Scientist: This site mixes acidic, basic and greasy side chains, so a binder has to cover hydrophobic surface without stranding a charge. It belongs to a putative exonuclease V alpha subunit from Lactobacillaceae, possibly a single domain, and the binder is an antibody Fv, numbered sequentially along each chain.

Target: MSGTRRLEKQFIILGGYSMCVLVVRNVIGTASASTPDKAKPFLDKLCNAVDLKTPTSVDFSGLSVLTTVFLNNSIGKLGSLYSVSELNKFIKLDASSLTTFQKKKVQMVMENAKQKLSQEEIKGEID

Starting design: VH: EVQLVESGGGLVQPGGSLRLSCAASEFDSSTTLESWVRQAPGKGLEWVSVISKRGNTSYADSVKGRFTISRDNSKNTLYLQMNSLRAEDTGVYYCARQYGPDPGYWGQGTLVTVSS VL: DIQMTQSPSSLSASVGDRVTITCQASQDTLNELNWYQQKPGKAPKLLIFDASRLGTGVPSRFSASGSGTDFTFTISSLQPEDIATYYCHQFLFQMITFGQGTRLEIK

This is the structural model for those sequences.
């Protein structure tokens, strides 16, 4: 190894501990988060994070399309699978990665599914 | 009461293979995690592997690439396939199941001895 | 990875004594911390989960407290049947970690 170091994706630090970063565009392979088929691999990653106790920040950067269909078939399903306590420990939605319009879609989907996400993630339009 | 019974342990030479089984006495759809934990003679507990309800797996670094955890829900049985065994893999292997928030139930263990 | 450090590694106490064991994590455990008892020749048994909640059927002389990185396990009045090794345990970042154990003996 001629001086090249292994490059790894950095965790972020929040509340005194590391979090993995889950980039939606990378998970679905496209900037168009629009269909249930694209939502499935994202939901699988979210479920894996909770099941294996992995604090995870969800990064919505780089999406040209983010539909309520996609959201309802991904983050909108989490409340039927896990308790609020589990979700608040392991899944945080990075509000700074969402446009104002996208934030409103996410808030509507969460409210319709009666899910409670981290208030920091949802309330932080300025953040 | 759910009981977990490990089997498949024994004496094996270095480089050999064993398959451990953990049969549960009852099906329990609330199981969220299943795991293998080992204990070398006179030593503490060491986690080996975990499998989630959805089938996602994780392994300790010491066994990654050599051991495979799997599950057959029709037989209510957890497996550990152990390949390329080393002397340091010697120990009692326990299976454990977690049910909801209660990290629940352990088997009585099966002994694996890796020796020339 | 989270490292778990128990103190002491061993101790002796008399029947009726209050016994305290500590566990320190290298980073926040999000209260995903359990305490196990292992009697000689037996499988581990859960005593405490979620940092402070008593497992089903566990005697009330066992208790635990703490949050974040610093945790305490207590036996309020030691009984002869409490001879065991005690382990703290956590599960985060897809990895399970046990403390090194605390061997408890009766004087």
């Amino acid at each position: 190894m001629s001086g090249t170091r292994r490059l790894e994706k950095q965790f972020i630090i929040l509340g005194g501990y590391s979090m993995c970063v889950l980039v939606v565009r990378n998970v679905i392979g496209t900037a168009s988060a629009s269909t249930p088929d694209k939502a499935k691999p994202f939901l699988d990653k979210l479920c894996n994070a909770v099941d294996l106790k992995t604090p995870t920040s969800v990064d919505f950067s780089g999406l040209s399309v983010l539909t309520t269909v996609f959201l309802n078939n991904s983050i909108g399903k989490l409340g039927s699978l896990y308790s609020v306590s589990e979700l608040n420990k392991f899944i945080k939605l990075d509000a700074s990665s969402l446009t104002t319009f996208q934030k409103k879609k996410v808030q509507m989907v969460m409210e319709n599914a009666k899910q409670k996400l981290s208030q920091e993630e949802i309330k932080g339009e300025i953040d | 009461e759910v009981q977990l019974v490990e089997s498949g342990g024994g004496l094996v030479q270095p480089g050999g293979s064993l398959r451990l089984s953990c049969a549960a006495s009852e099906f329990d759809s609330s199981t969220t995690l299943e795991s293998w934990v080992r204990q070398a003679p006179g030593k503490g507990l060491e986690w080996v592997s975990v499998i989630s309800k959805r089938g996602n797996t994780s392994y300790a670094d010491s066994v990654k690439g050599r051991f495979t955890i799997s599950r057959d829900n029709s037989k209510n049985t957890l497996y550990l396939q152990m390949n390329s065994l080393r002397a340091e893999d010697t120990g009692v292997y326990y299976c454990a199941r977690q049910y909801g928030p209660d990290p629940g139930y352990w088997g009585q263990g099966t002994l694996v001895t890796v020796s020339s | 990875d989270i490292q778990m450090t128990q103190s002491p590694s061993s101790l002796s106490a008399s029947v009726g004594d209050r016994v305290t064991i500590t566990c320190q994590a290298s980073q926040d455990t999000l209260n995903e911390l359990n305490w196990y008892q292992q009697k000689p020749g037996k499988a581990p048994k859960l005593l405490i989960f979620d940092a402070s909640r008593l497992g089903t059927g566990v005697p009330s002389r066992f208790s635990a407290s703490g949050s974040g990185t610093d945790f305490t396990f207590t036996i309020s009045s030691l009984q002869p049947e409490d001879i065991a090794t005690y382990y703290c345990h956590q599960f985060l970042f897809q990895m399970i970690t046990f403390g090194q154990g605390t061997r408890l003996e009766i004087k």

Colleague: All the structures and binding effects here are computed, and none is measured. Initially, the heavy chain meets a target helix at Cys47, Asn48 and Asp51. The light chain covers target Leu52, the loop from Lys53 to Pro55, and Tyr17, Lys89 and Phe90.

Scientist: Take heavy-chain S52T with light-chain F93N. Ser52 lies against target Asp51, while Phe93 touches target Ser18, Cys20 and Pro55 and hydrogen-bonds to Lys53, backbone to backbone. What happens?

Colleague: The pair is predicted to be beneficial and becomes the incumbent, the best design so far. Thr52 reaches target Leu52 as well, plausibly through its extra methyl. Asn93 gives up the ring's packing but keeps the backbone bond. Either substitution could be responsible.

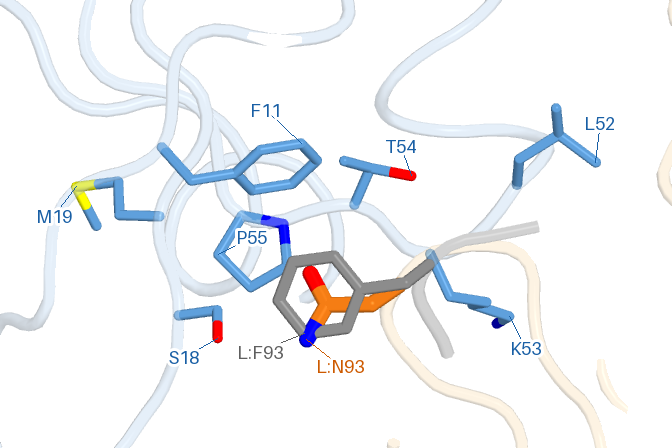
Light-chain F93N near target Lys53 and Pro55, with the old side chain gray, the new one orange and target residues blue. Only one of the repeated predictions is pictured each time, with dashes for its possible hydrogen bonds; the text follows the consensus of the predictions, so the two can differ.

Scientist: What about light-chain F91V? This CDR-L3 ring rests on target Leu52 and Lys53.

Colleague: Predicted affinity is much lower, and no reliable pose emerges. Valine is probably too short to replace a ring covering the leucine and the lysine's hydrocarbon stem.

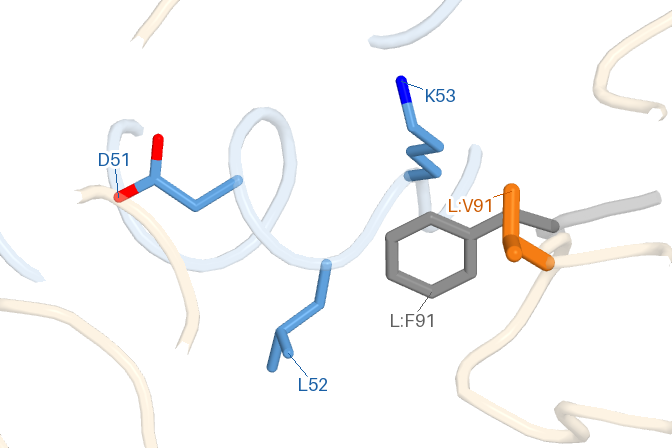
Light-chain F91V beside target Asp51, Leu52 and Lys53.

Scientist: And light-chain F91W with L30Y? Leu30, in CDR-L1, contacts target Tyr17 and hydrogen-bonds through its backbone to Lys89.

Colleague: That brings a large predicted loss, again without a dependable structure. Both side chains grow, so crowding is possible, but neither can be singled out.

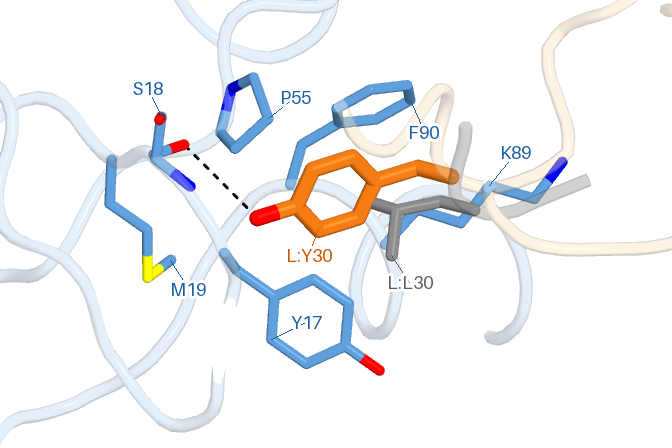
Light-chain L30Y near target Tyr17, Pro55 and Lys89.

Scientist: Consider heavy-chain L33V and K53S with light-chain Q94G. Leu33 grazes target Asp51, Lys53 has no lasting contact, and Gln94 packs against target Leu52 while bonding to its backbone.

Colleague: Predicted binding is improved, making this the incumbent. Val33 settles against target Asp51, Ser53 hydrogen-bonds to it, and Gly94 keeps the backbone bond. Heavy-chain Thr52 gains a hydrogen bond to target Asn48, and heavy-chain Arg54 reaches target Asp44. Light-chain Asn93 adds a backbone bond to target Leu52, though light-chain Asp28 loses its packing with target Tyr17. Smaller side chains may collectively allow a closer fit.

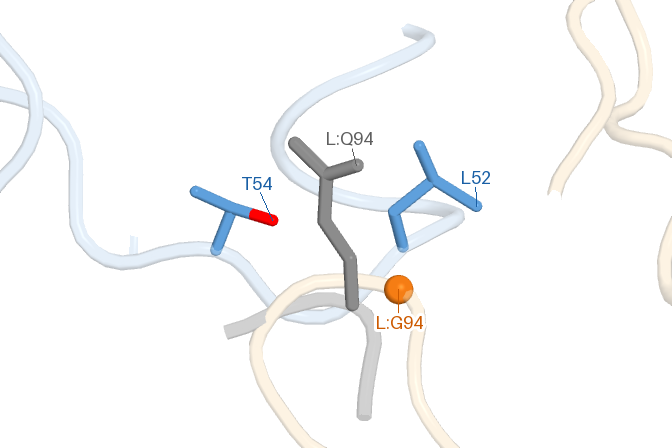
Light-chain Q94G beside target Leu52 and Thr54.

Scientist: How does light-chain L30M fare? Leu30 here touches target Tyr17 and Pro55, with its backbone bond to Lys89.

Colleague: It is predicted to be neutral, so leucine stays. Methionine preserves those contacts and also leans on target Lys89. One flexible hydrophobic side chain seems to serve about as well as the other.

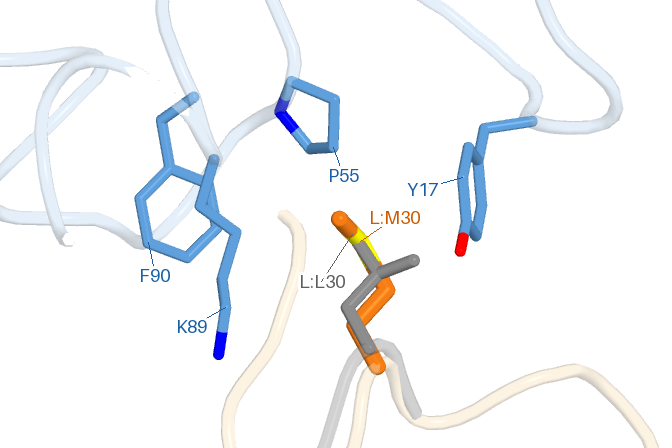
Light-chain L30M among target Tyr17, Pro55, Lys89 and Phe90.

Scientist: What of heavy-chain R54Y and N56P, in CDR-H2? Arg54 lies against target Asp44 and Cys47, forming a salt bridge with the aspartate, and Asn56 touches target Asn48.

Colleague: Together they are predicted to be harmful and are dropped. Tyr54 and Pro56 touch the same partners, but the salt bridge is gone. The cost could come from losing that charge pair, from proline constraining the loop, or both.

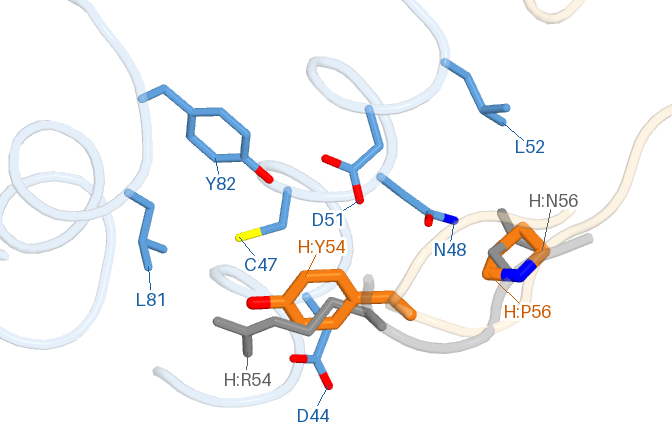
Heavy-chain R54Y and N56P near target Asp44, Cys47 and Asn48.

Scientist: Suppose heavy-chain Asn56, against target Asn48, changes alone, as N56A.

Colleague: That gives a predicted gain and a new incumbent. Alanine still touches target Asn48. The asparagine's starting hydrogen bond was already absent, so a methyl may provide the contact without partly burying an unpaired amide.

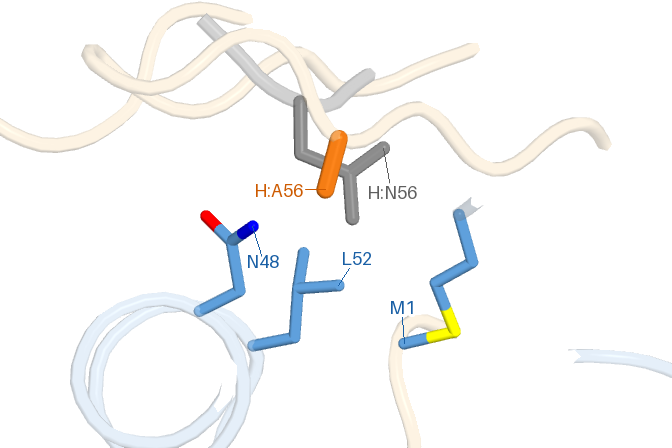
Heavy-chain N56A near target Asn48 and Leu52.

Scientist: And heavy-chain A56H, replacing that methyl beside target Asn48?

Colleague: Predicted binding is reduced, so alanine remains. Histidine touches the same residue and gains no hydrogen bond. As with asparagine, a larger polar group appears to be a burden here.

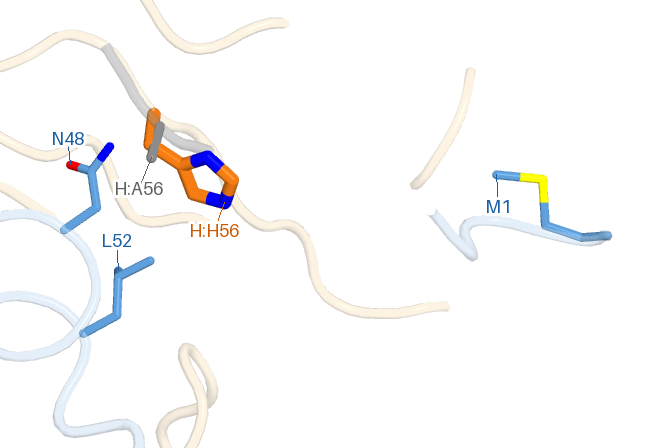
Heavy-chain A56H near target Asn48 and Leu52.

Scientist: What does light-chain F91H do to the ring lying on target Leu52 and Lys53?

Colleague: It is predicted to be deleterious and is set aside. His91 retains only the lysine contact. Heavy-chain Val50 picks up target Leu52, but light-chain Leu92 loses target Phe90. Along with valine, this suggests the position needs both phenylalanine's reach and its nonpolar face.

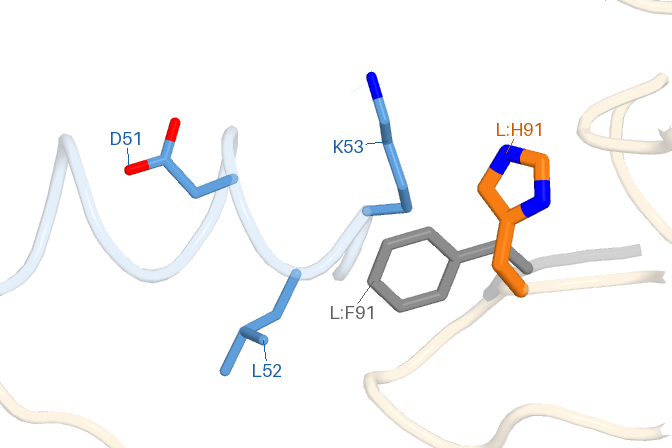
Light-chain F91H beside target Asp51, Leu52 and Lys53.

Scientist: Light-chain L30M comes up again, now with heavy-chain Ala56 present. Leu30 contacts target Tyr17 and keeps its backbone bond to Lys89.

Colleague: Predicted binding is essentially unchanged, and the incumbent stands. Methionine holds both interactions and adds packing with target Pro55 and Lys89. Perhaps the cost of ordering a more flexible chain offsets the extra contact.

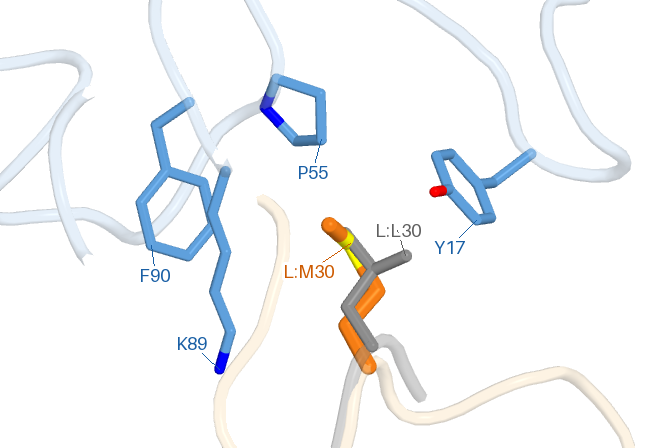
Light-chain L30M near target Tyr17, Pro55 and Lys89.

Scientist: How about heavy-chain A56Y with light-chain F91Y? The alanine meets target Asn48, and the phenylalanine covers target Leu52 and Lys53.

Colleague: The predicted loss is large. Tyr56 touches target Leu52 instead of Asn48. Tyr91 keeps its packing and hydrogen-bonds to the backbone of target Asp51, while light-chain Leu92 loses target Phe90. Bulk at heavy-chain position 56 is a suspect, given histidine, but the new hydroxyl at light-chain position 91 could also disturb the fit.

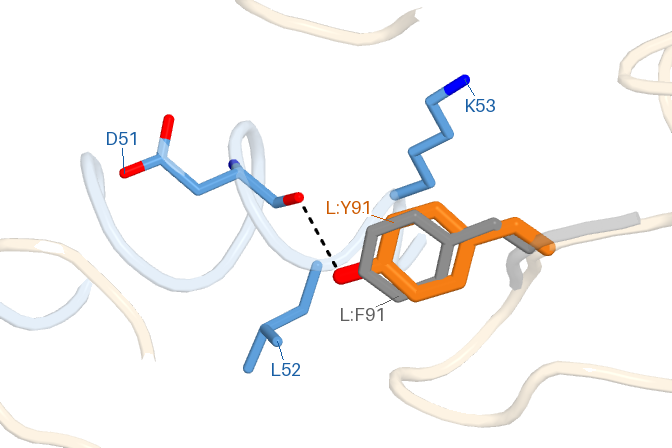
Light-chain F91Y beside target Asp51, Leu52 and Lys53.

Scientist: Take heavy-chain V50I, T52S and S53A. Val50 skims target Leu52, and Ser53 now only brushes target Asp51. Thr52 touches both and hydrogen-bonds to target Asn48.

Colleague: The set is predicted to be harmless, but does not displace the incumbent. Ile50 packs against target Leu52, Ser52 keeps the hydrogen bond and leucine contact while losing Asp51, and Ala53 remains marginal. Small gains and losses may cancel.

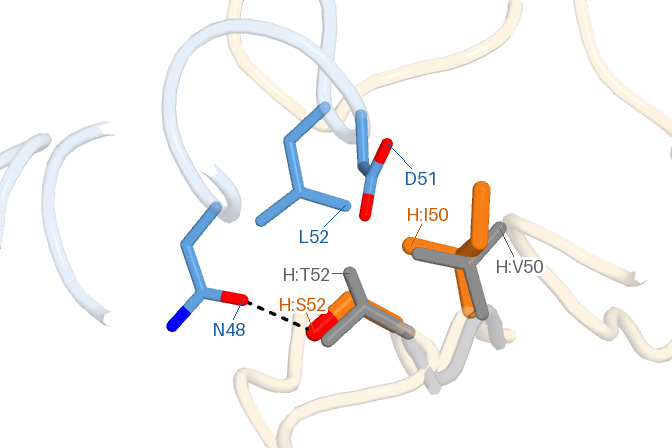
Heavy-chain T52S and V50I near target Asn48, Asp51 and Leu52.

Scientist: And light-chain N31Q with G94V? Asn31 hardly reaches target Lys89, and Gly94 bonds to the backbone of target Leu52.

Colleague: Predicted affinity is far lower. Gln31 stays peripheral. Val94 keeps its backbone bond and, along with heavy-chain Val50, packs against target Leu52, but light-chain Asn93 loses its bond to that residue. A branched side chain may distort the backbone pairing, although valine's effect is not isolated.

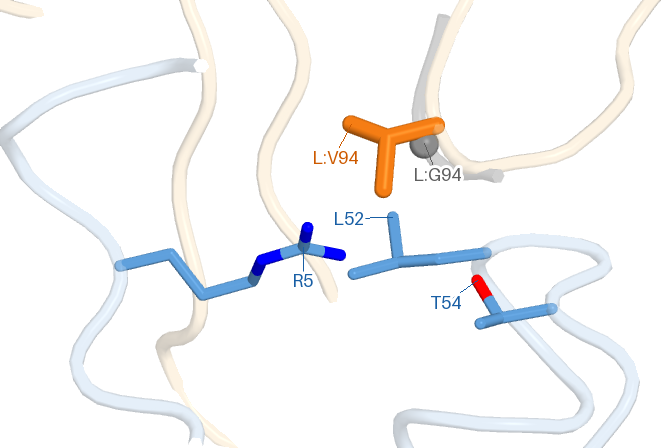
Light-chain G94V near target Arg5, Leu52 and Thr54.

Scientist: What follows from heavy-chain T52K with light-chain E32R and N93Y? Thr52 contacts target Asn48, Asp51 and Leu52. Glu32 forms salt bridges with target Lys53 and Lys89 and touches Phe90, while Asn93 pairs with the backbone of target Leu52 and Lys53.

Colleague: The combination is predicted to be strongly deleterious, and the complex cannot be placed with confidence. Arg32 would put positive charge beside the target's lysines, a likely source of repulsion, but the other substitutions also add bulk.

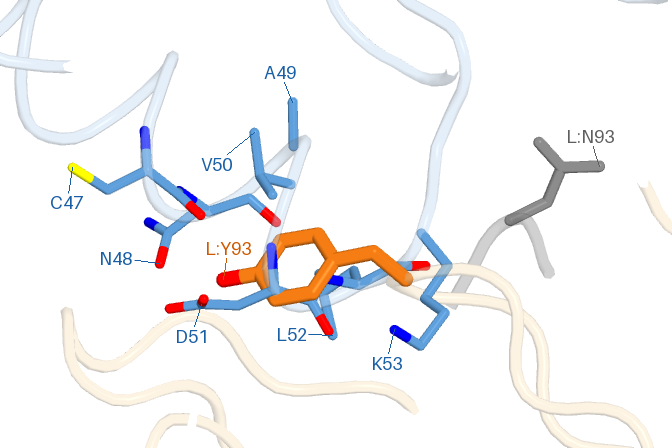
Light-chain N93Y overlaid on the earlier design's pose, near target Asp51, Leu52 and Lys53.

Scientist: What about light-chain D28P, where the aspartate only grazes target Tyr17?

Colleague: It is predicted to be neutral and is not kept. Proline rests against the tyrosine, while light-chain Leu92 loses target Phe90, possibly an even trade.

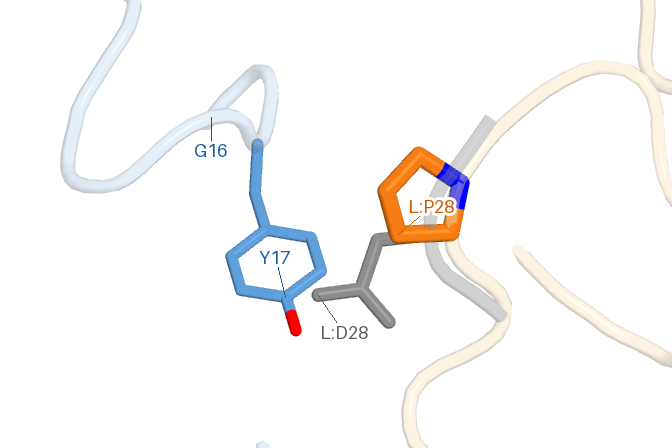
Light-chain D28P beside target Gly16 and Tyr17.

Scientist: Which design is best overall?

Colleague: The one with heavy-chain L33V, S52T, K53S and N56A and light-chain F93N and Q94G. Its modelled interface is confident, and predicted binding is greatly improved over the start.

Final design: VH: EVQLVESGGGLVQPGGSLRLSCAASEFDSSTTVESWVRQAPGKGLEWVSVITSRGATSYADSVKGRFTISRDNSKNTLYLQMNSLRAEDTGVYYCARQYGPDPGYWGQGTLVTVSS VL: DIQMTQSPSSLSASVGDRVTITCQASQDTLNELNWYQQKPGKAPKLLIFDASRLGTGVPSRFSASGSGTDFTFTISSLQPEDIATYYCHQFLNGMITFGQGTRLEIK

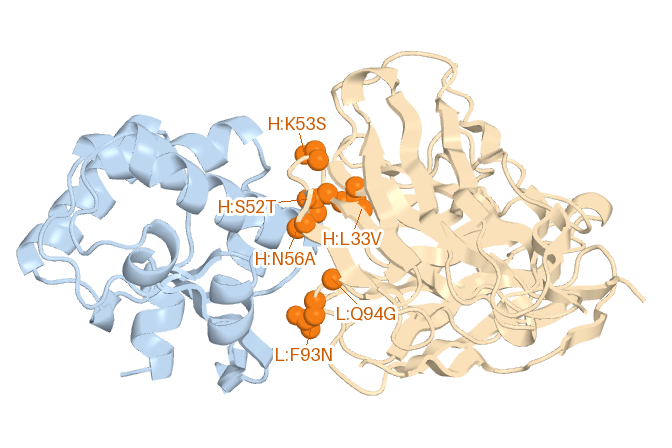
The whole final complex, target pale blue and binder pale orange, with side chains that differ from the start as orange spheres.

Scientist: So what does this target want from a binder?

Colleague: The predictions most clearly favor light-chain Phe91 over target Leu52 and Lys53, and a small alanine at heavy-chain position 56 beside target Asn48. The supporting contacts mostly rest on combined substitutions. Light-chain Asn93 and Gly94 pair with the target's backbone, and a small hydroxyl side chain at heavy-chain position 52 bonds to target Asn48, with heavy-chain Val33 against Asp51. Charges are matched, with light-chain Glu32 facing target Lys53 and Lys89, and heavy-chain Arg54 facing target Asp44. At light-chain position 30, leucine or methionine suits target Tyr17.

The predictions argue against shrinking Phe91 or making it polar, and against bulk at heavy-chain position 56. More tentatively, they disfavor breaking the salt bridges or crowding the paired backbone, even when new contacts appear in exchange.